# Fitting a helical minibinder to a DUF1643 protein

The site on this DUF1643 domain-containing protein from Prochlorococcus poses a mixed chemical problem. Leucines and aromatic rings lie alongside charged side chains and exposed backbone, so a binder must cover nonpolar surface while accommodating polar groups that would otherwise bond to water.

Target sequence: MKISKFLLKNLNLSLEDSREAFSVCGSYRWWLTRKIGCEQRKLLFIGLNPSNANSVRDDPTLKRLIGFCRSWKYGSLIVVNLFARIGKSPSILKFCADPVGFENNSELKYRASLWANNSDWDLWLGWGANGVFKQRNLKVLELLAEYSHIRFDNFPNSLGPLAIGVTKGGHPMHPLYSSKRKLLKAFEI

Starting binder, 63 residues: SERLSEEDRRLLQEALRAVEAEMEKYRELLEKYGGSEFVKLYEAYRKLEAIAQAIVKVLREFS

Backbone model:
């Protein structure tokens, strides 16, 4: 069986574009990465759910995260979420039968494992008060607890998971609601 | 703009089904295993997913 040059070229180009992963149906985004600079440090951010914006310019959360990464000297940004369902606002989550998505817990475990075993990684929680929907915040915090324990065992001086602030209800503050001059601090889980 | 031949489109659809079937086998294994076994299995799963996504992108763009 012979593969056409057109097919082979376009498959290779698609495979080289590895900055985001979507479900086959297109309704879920499992992760997003961005190369920021040459620094070795990596910032793992856990938000609420992915935006349906088509570019960084049209995604104010991503734009803000990239700005923080530059200011704090992270060379790479990795974004995952409590819910993998793509949507313009948190309201989409309420009428979706499966807002988490079947792969999302595995992706969170994978990234948490990398964070727990690599001193170059920091973990930033920033899903805000809406993370309480279906008790999802508690389920993810429970998932993270094992990896936080491993992180501390590997790196006793680690602060564990971080947040830029804490809401009145005790939730890790969303990056759009904080000053651009704030720093990450330990978030007790 | 260029379009896929009927043969290339059929090839991609068959390849996509095969990759998706392999990914489904991994989903149950990923629930069973932890630690380093989970990491190895999930890294293999992510490679399959990247291939599936590349196929879907080509099918959507050039059909």
């Amino acid at each position: 069986m012979k593969i056409s040059k057109f097919l082979l070229k376009n498959l290779n180009l698609s495979l080289e574009d590895s900055r985001e992963a979507f479900s086959v149906c297109g309704s879920y985004r499992w992760w997003l990465t961005r190369k920021i600079g040459c620094e070795q440090r990596k910032l793992l951010f856990i938000g609420l759910n992915p935006s349906n914006a088509n570019s960084v310019r049209d995604d104010p959360t991503l734009k803000r995260l990239i700005g923080f990464c530059r200011s704090w000297k992270y060379g790479s940004l990795i974004v995952v979420n409590l819910f993998a369902r793509i949507g313009k606002s948190p309201s989409i989550l309420k009428f979706c039968a499966d807002p988490v998505g079947f792969e999302n817990n595995s992706e969170l475990k994978y990234r948490a494992s990398l964070w727990a075993n690599n001193s170059d990684w920091d973990l930033w929680l920033g899903w805000g008060a809406n993370g309480v929907f279906k008790q999802r915040n508690l389920k993810v915090l429970e998932l993270l607890a094992e990896y936080s324990h491993i992180r501390f065992d590997n790196f006793p001086n680690s602060l564990g998971p971080l947040a830029i602030g804490v809401t009145k209800g005790g939730h890790p503050m969303h990056p759009l609601y904080s000053s651009k001059r704030k720093l990450l601090k330990a978030f007790e889980i | 703009s260029e379009r896929l031949s009927e043969e290339d489109r059929r090839l991609l659809q068959e390849a996509l089904r095969a990759v998706e079937a392999e990914m489904e086998k991994y989903r149950e294994l990923l629930e069973k295993y932890g630690g380093s076994e989970f990491v190895k299995l999930y890294e293999a799963y992510r490679k399959l997913e990247a291939i599936a996504q590349a196929i879907v992108k080509v099918l959507r763009e050039f059909s």

All structures and outcomes here are computed, not measured. Each variant is compared with the parent sequence, meaning the best design up to that point.

## 1. Arg46→Tyr

Taken on its own, Arg46→Tyr is predicted to disfavor binding strongly. Arg46, in the binder's second helix, lies against target Trp31 and Tyr110 and hydrogen-bonds to the latter, despite the like charge of target Arg111 nearby. The variant cannot be placed reliably, so a poor fit for the rigid ring is only conjecture.

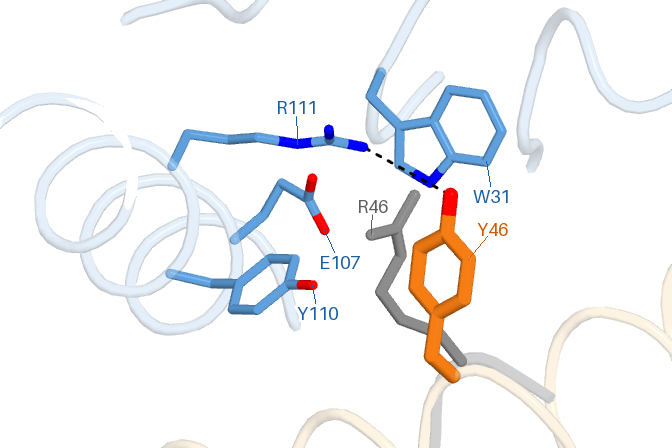
Arg46→Tyr beside target Trp31, Tyr110 and Arg111, with the old side chain gray, the new one orange and target residues blue. In every panel, a dashed line is a polar contact in that particular model; the text goes by what most predictions agree on, which may be fewer bonds.

## 2. Arg46→Gln and Gln53→Arg

Swapping in Arg46→Gln and Gln53→Arg is expected to make a stronger binder, and both carry forward. Gln46 only grazes target Trp31 and Glu107 but removes the positive charge near Arg111. Farther along the helix, Arg53 keeps the hydrogen bond to the backbone of target Phe22 and adds packing against Ala21. Either swap may account for the gain, which comes although binder Tyr45 loses its bond to target Glu103.

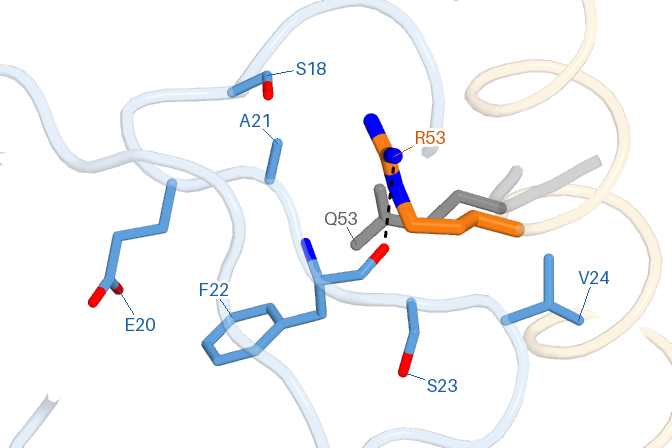
Gln53→Arg beside target Ala21, Phe22 and Val24.

## 3. Glu49→Asn

Glu49→Asn is a predicted improvement on the parent sequence and is retained. In the second helix, Glu49 bonds to target Trp30 but sits near the negative Glu103. Neutral Asn49 bonds instead to the backbone of target Phe22, probably relieving repulsion. Binder Tyr45 regains its bond to target Glu103 as binder Tyr42 lets go of that residue, and binder Arg53 gains a backbone bond to target Val24.

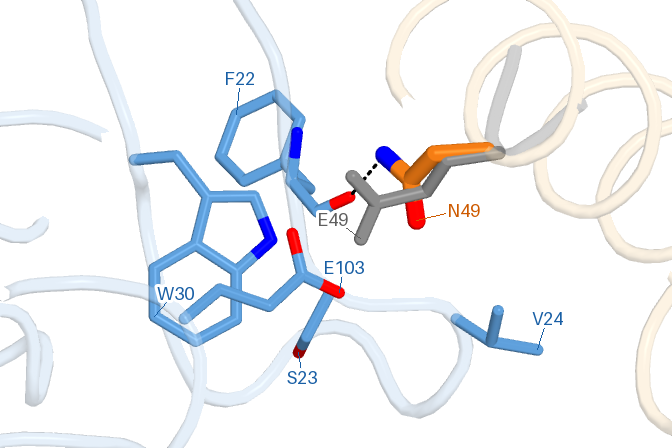
Glu49→Asn beside target Phe22, Trp30 and Glu103.

## 4. Arg3→Val, Asp8→Glu and Phe38→Leu

Predicted affinity after Arg3→Val, Asp8→Glu and Phe38→Leu is reduced. Phe38, in the second helix, covers target Ser106, Lys109 and Tyr110, whereas leucine reaches only Lys109. Binder Glu8 preserves the aspartate's contacts, and Val3 gives up only a marginal one. The lost ring is a plausible cause, though it is not tested alone.

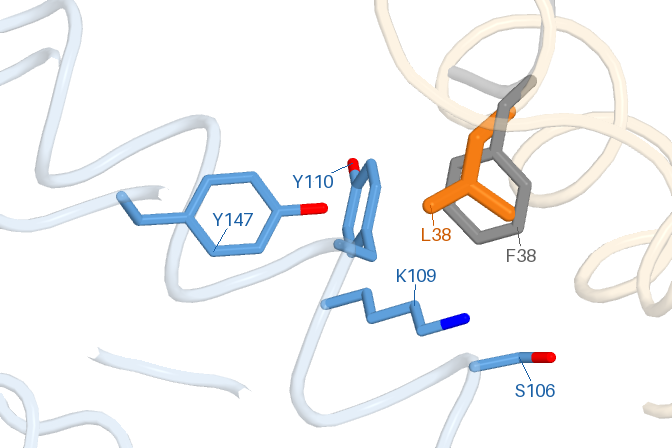
Phe38→Leu beside target Ser106, Lys109 and Tyr110.

## 5. Tyr42→Ala and Gln46→Glu

Introduced together, Tyr42→Ala and Gln46→Glu severely compromise modelled affinity. Binder Tyr42 rests on target Ser106, Glu107 and Tyr110 and hydrogen-bonds to Glu107, while alanine hardly reaches the surface. Binder position 46 switches its bond from target Glu107 to Tyr110, and the whole binder shifts. Lost packing and added negative charge may both contribute.

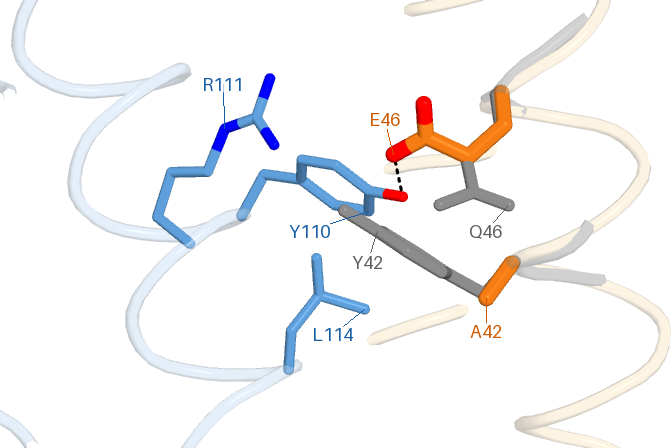
Tyr42→Ala and Gln46→Glu near target Tyr110, Arg111 and Leu114, with the old binder laid onto the new pose.

## 6. Asp8→Asn, Tyr42→Lys and Val56→Ser

Taken together, Asp8→Asn, Tyr42→Lys and Val56→Ser are predicted to disfavor binding strongly. Lys42 makes a salt bridge with target Glu107, but binder Val39 loses its packing against target Tyr110. Asn8 loses target Ser4 and Leu7, while Ser56 remains peripheral. The new ion pair apparently cannot offset the combined losses.

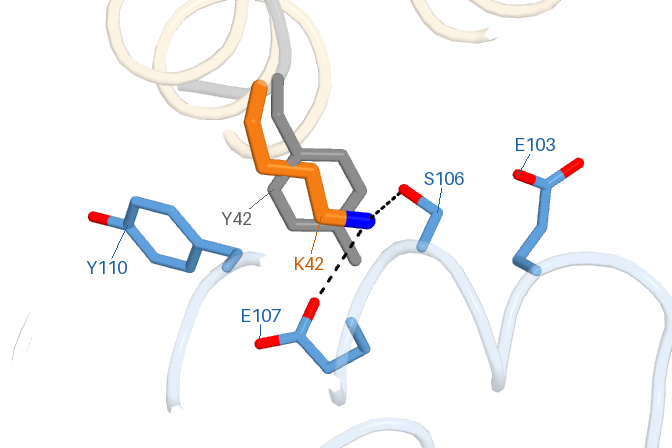
Tyr42→Lys beside target Ser106, Glu107 and Tyr110.

## 7. Glu2→Ala, Arg53→Leu and Val56→Pro

Swapping in Glu2→Ala, Arg53→Leu and Val56→Pro is expected to leave a much weaker binder. Ala2 still meets target Phe6, and Leu53 still meets target Phe22, but leucine's side chain cannot bond to the backbone of target Val24. Proline, lacking an amide hydrogen, may also disturb the binder's second helix.

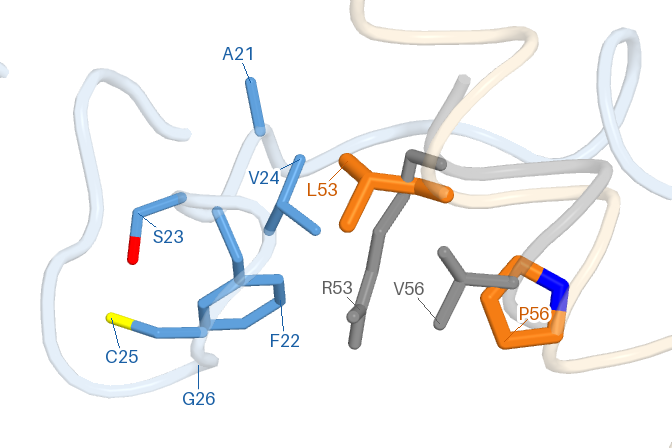
Arg53→Leu and Val56→Pro beside target Phe22 and Val24.

## 8. Asp8→Glu

Asp8→Glu brings essentially no predicted change from the parent sequence, which keeps Asp8. From the binder's first helix, either acid hydrogen-bonds to target Ser4, although glutamate here loses packing against Leu7. This tolerance suggests that the other swaps drive the decline in variant 4.

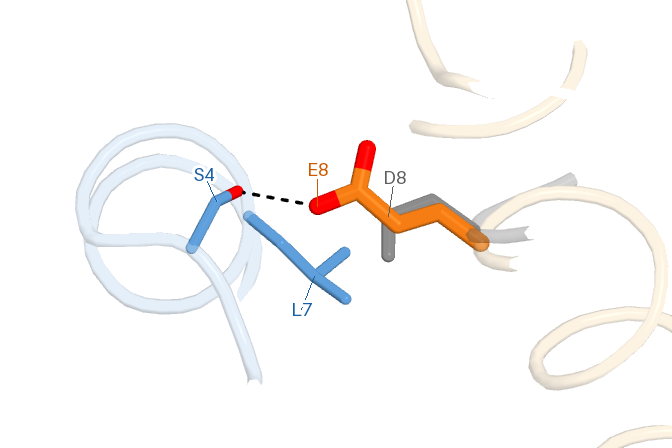
Asp8→Glu beside target Ser4 and Leu7.

## 9. Tyr42→Trp, Gln46→Phe and Asn49→Leu

Computed affinity after Tyr42→Trp, Gln46→Phe and Asn49→Leu is greatly reduced. Trp42 retains the tyrosine's contacts. Phe46 settles against target Ala21 and Trp31 but forfeits the bond to Glu107, and Leu49 forfeits the backbone bond to target Phe22. Nonpolar bulk seems a poor substitute for the two amides, although no swap is isolated.

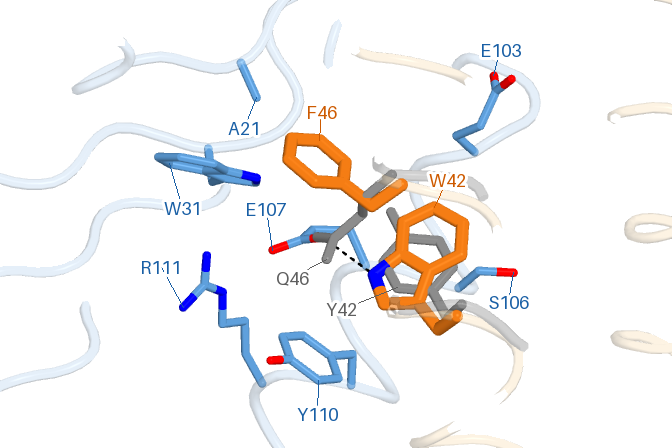
Tyr42→Trp and Gln46→Phe beside target Ala21, Trp31, Glu107 and Tyr110.

## 10. Leu4→Ile, Leu11→Gln and Glu43→Asp

Introduced into the binder, Leu4→Ile, Leu11→Gln and Glu43→Asp give a much lower predicted affinity. Loop position 4 moves from target Phe6 to Leu7, Gln11 still touches target Met1, and Asp43 still bonds to target Tyr110. These modest contact changes do not explain so large a loss.

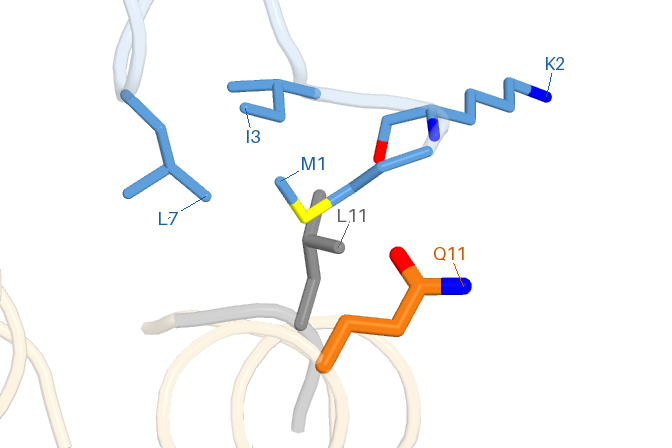
Leu11→Gln beside target Met1, Ile3 and Leu7.

## 11. Val19→Thr

On its own, Val19→Thr is predicted to be roughly binding-neutral, and valine stays. Neither side chain makes lasting contact with the target from this first-helix position, and their similar shapes probably ease the exchange.

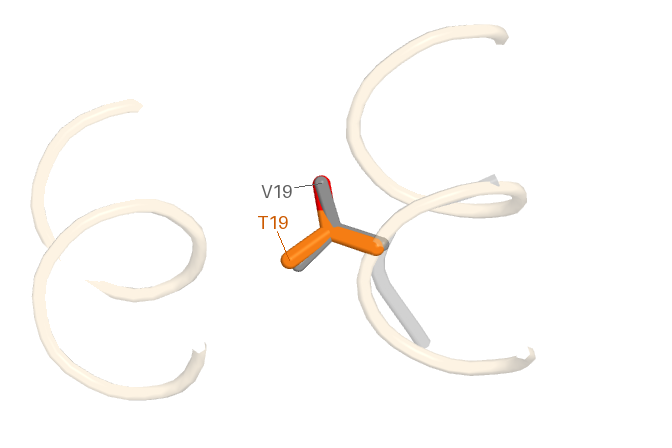
Val19→Thr, with no target residue close enough to draw.

## 12. Asn49→Asp

Swapping in Asn49→Asp is expected to weaken binding greatly. Aspartate has nearly the same shape but lacks the amide donor, and it places a negative charge near target Glu103. The backbone bond to target Phe22 disappears, as does that from binder Arg53 to target Val24. A new salt bridge between binder Lys57 and target Asp17 evidently fails to compensate.

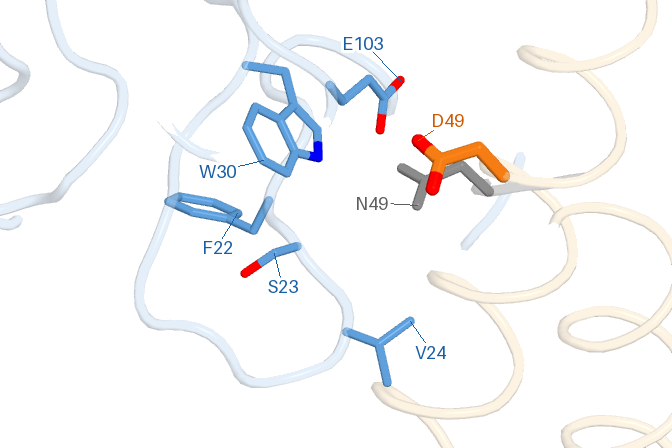
Asn49→Asp beside target Phe22, Val24 and Glu103.

## 13. Glu2→His, Leu12→Arg and Tyr45→Ala

The combination of Glu2→His, Leu12→Arg and Tyr45→Ala is a large predicted regression. In the parent sequence, Glu2 touches target Phe6, Leu12 nestles against target Leu7 and Leu11, and Tyr45 bonds to target Glu103. Charging a nonpolar contact and removing the tyrosine could both hurt, but the variant's placement is too uncertain to tell.

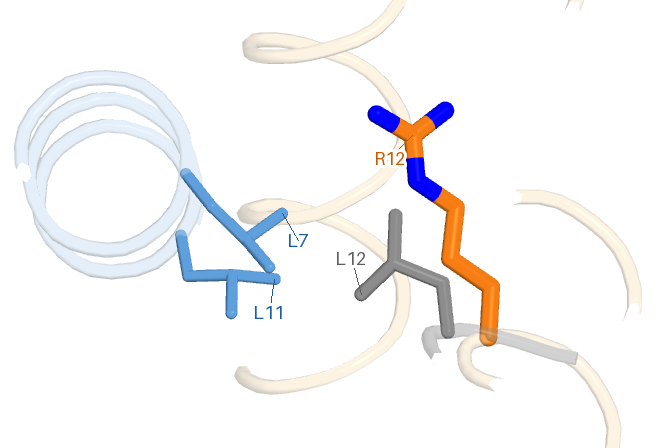
Leu12→Arg beside target Leu7 and Leu11, with the variant laid onto the earlier design's pose.

## 14. Lys40→Arg and Asn49→Glu

Predicted affinity after Lys40→Arg and Asn49→Glu is reduced. Binder position 40 has no persistent target contact in either form. Glu49 again bonds to target Trp30 near the negative Glu103, and both backbone bonds from binder positions 49 and 53 vanish. Because it reverses variant 3, glutamate is the likelier cause.

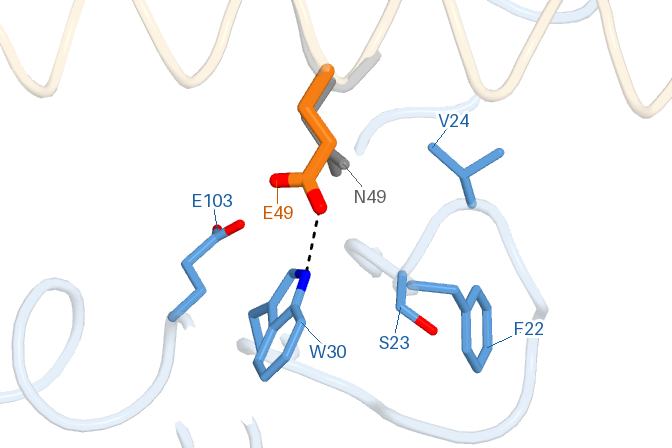
Asn49→Glu beside target Phe22, Trp30 and Glu103.

## 15. Arg53→Lys

Introduced alone, Arg53→Lys sharply lowers modelled affinity. Lysine keeps the charge but only skims target Glu20, Ala21 and Phe22, losing the backbone bond to Val24. Binder Asn49 loses its backbone bond too. Arginine's reach and multiple hydrogen-bond donors seem to supply what charge alone cannot.

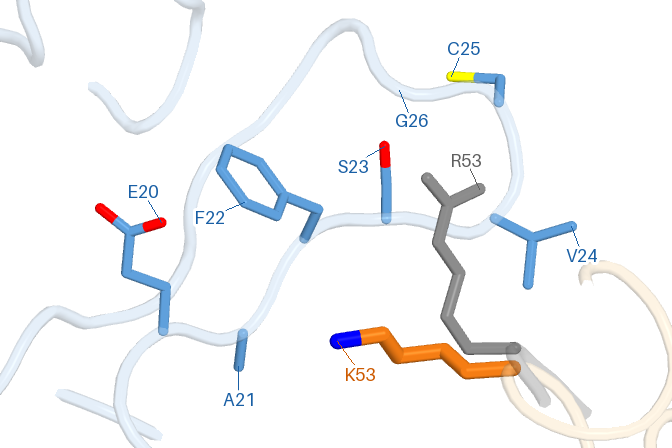
Arg53→Lys beside target Glu20, Ala21, Phe22 and Val24.

## 16. Ser5→Thr, Leu41→Ala and Arg60→Glu

Taken together, Ser5→Thr, Leu41→Ala and Arg60→Glu are predicted to favor binding, and all three are kept. None of the new side chains consistently touches the target. Arg60's slight contact with target Cys25 disappears, and binder Arg53 stops packing against target Phe22. The contacts leave this gain unexplained.

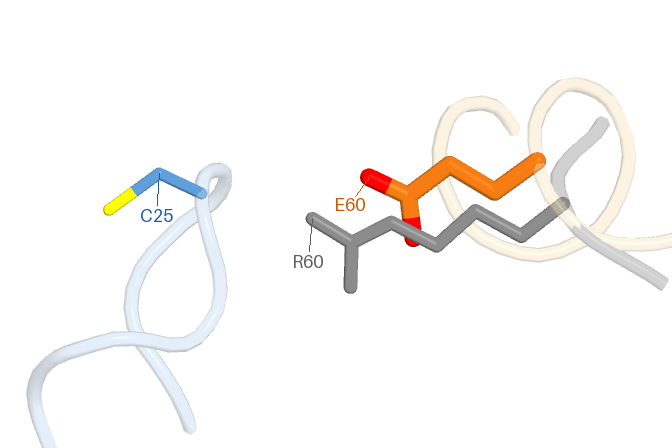
Arg60→Glu near target Cys25.

## What the target wants from a binder

Variant 16 is the best design overall, with a confidently modelled interface and a far better prediction than the start. It carries Ser5→Thr, Leu41→Ala, Arg46→Gln, Glu49→Asn, Gln53→Arg and Arg60→Glu.

Final sequence: SERLTEEDRRLLQEALRAVEAEMEKYRELLEKYGGSEFVKAYEAYQKLNAIARAIVKVLEEFS

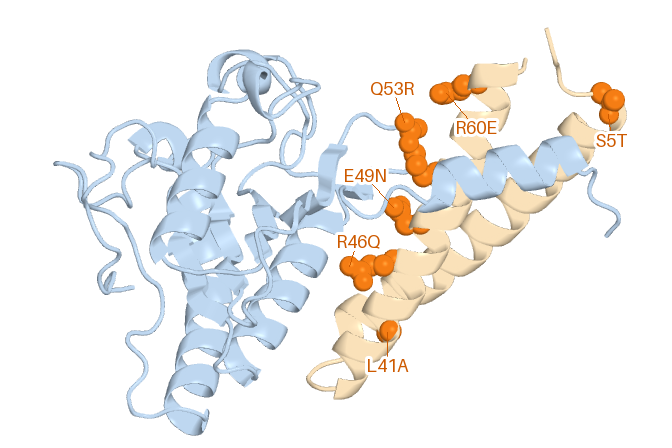
The final complex, with the target pale blue, the binder pale orange and side chains that differ from the start as orange spheres.

The predictions most clearly favor hydrogen-bond donors facing the target's exposed backbone: binder Asn49 for target Phe22, and binder Arg53 for target Val24. They also favor keeping a neutral amide at binder position 46, where glutamine bonds to target Glu107.

Contacts and combined swaps suggest, less directly, what the remaining surface needs. The favored binder lays aromatic Phe38, Tyr42 and Tyr45 along the target helix bearing Glu103 through Tyr110, supported by its own Val39 and Glu43. Its nonpolar Leu4, Leu12, Ala54, Val58 and Phe62 cover the target's N-terminal helix, while either acid at binder position 8 reaches target Ser4.

In the binder, the predictions disfavor an acid at 49, lysine at 53 and tyrosine at 46. More tentatively, they discourage removing the three aromatic rings, charging position 12 or placing proline in the second helix.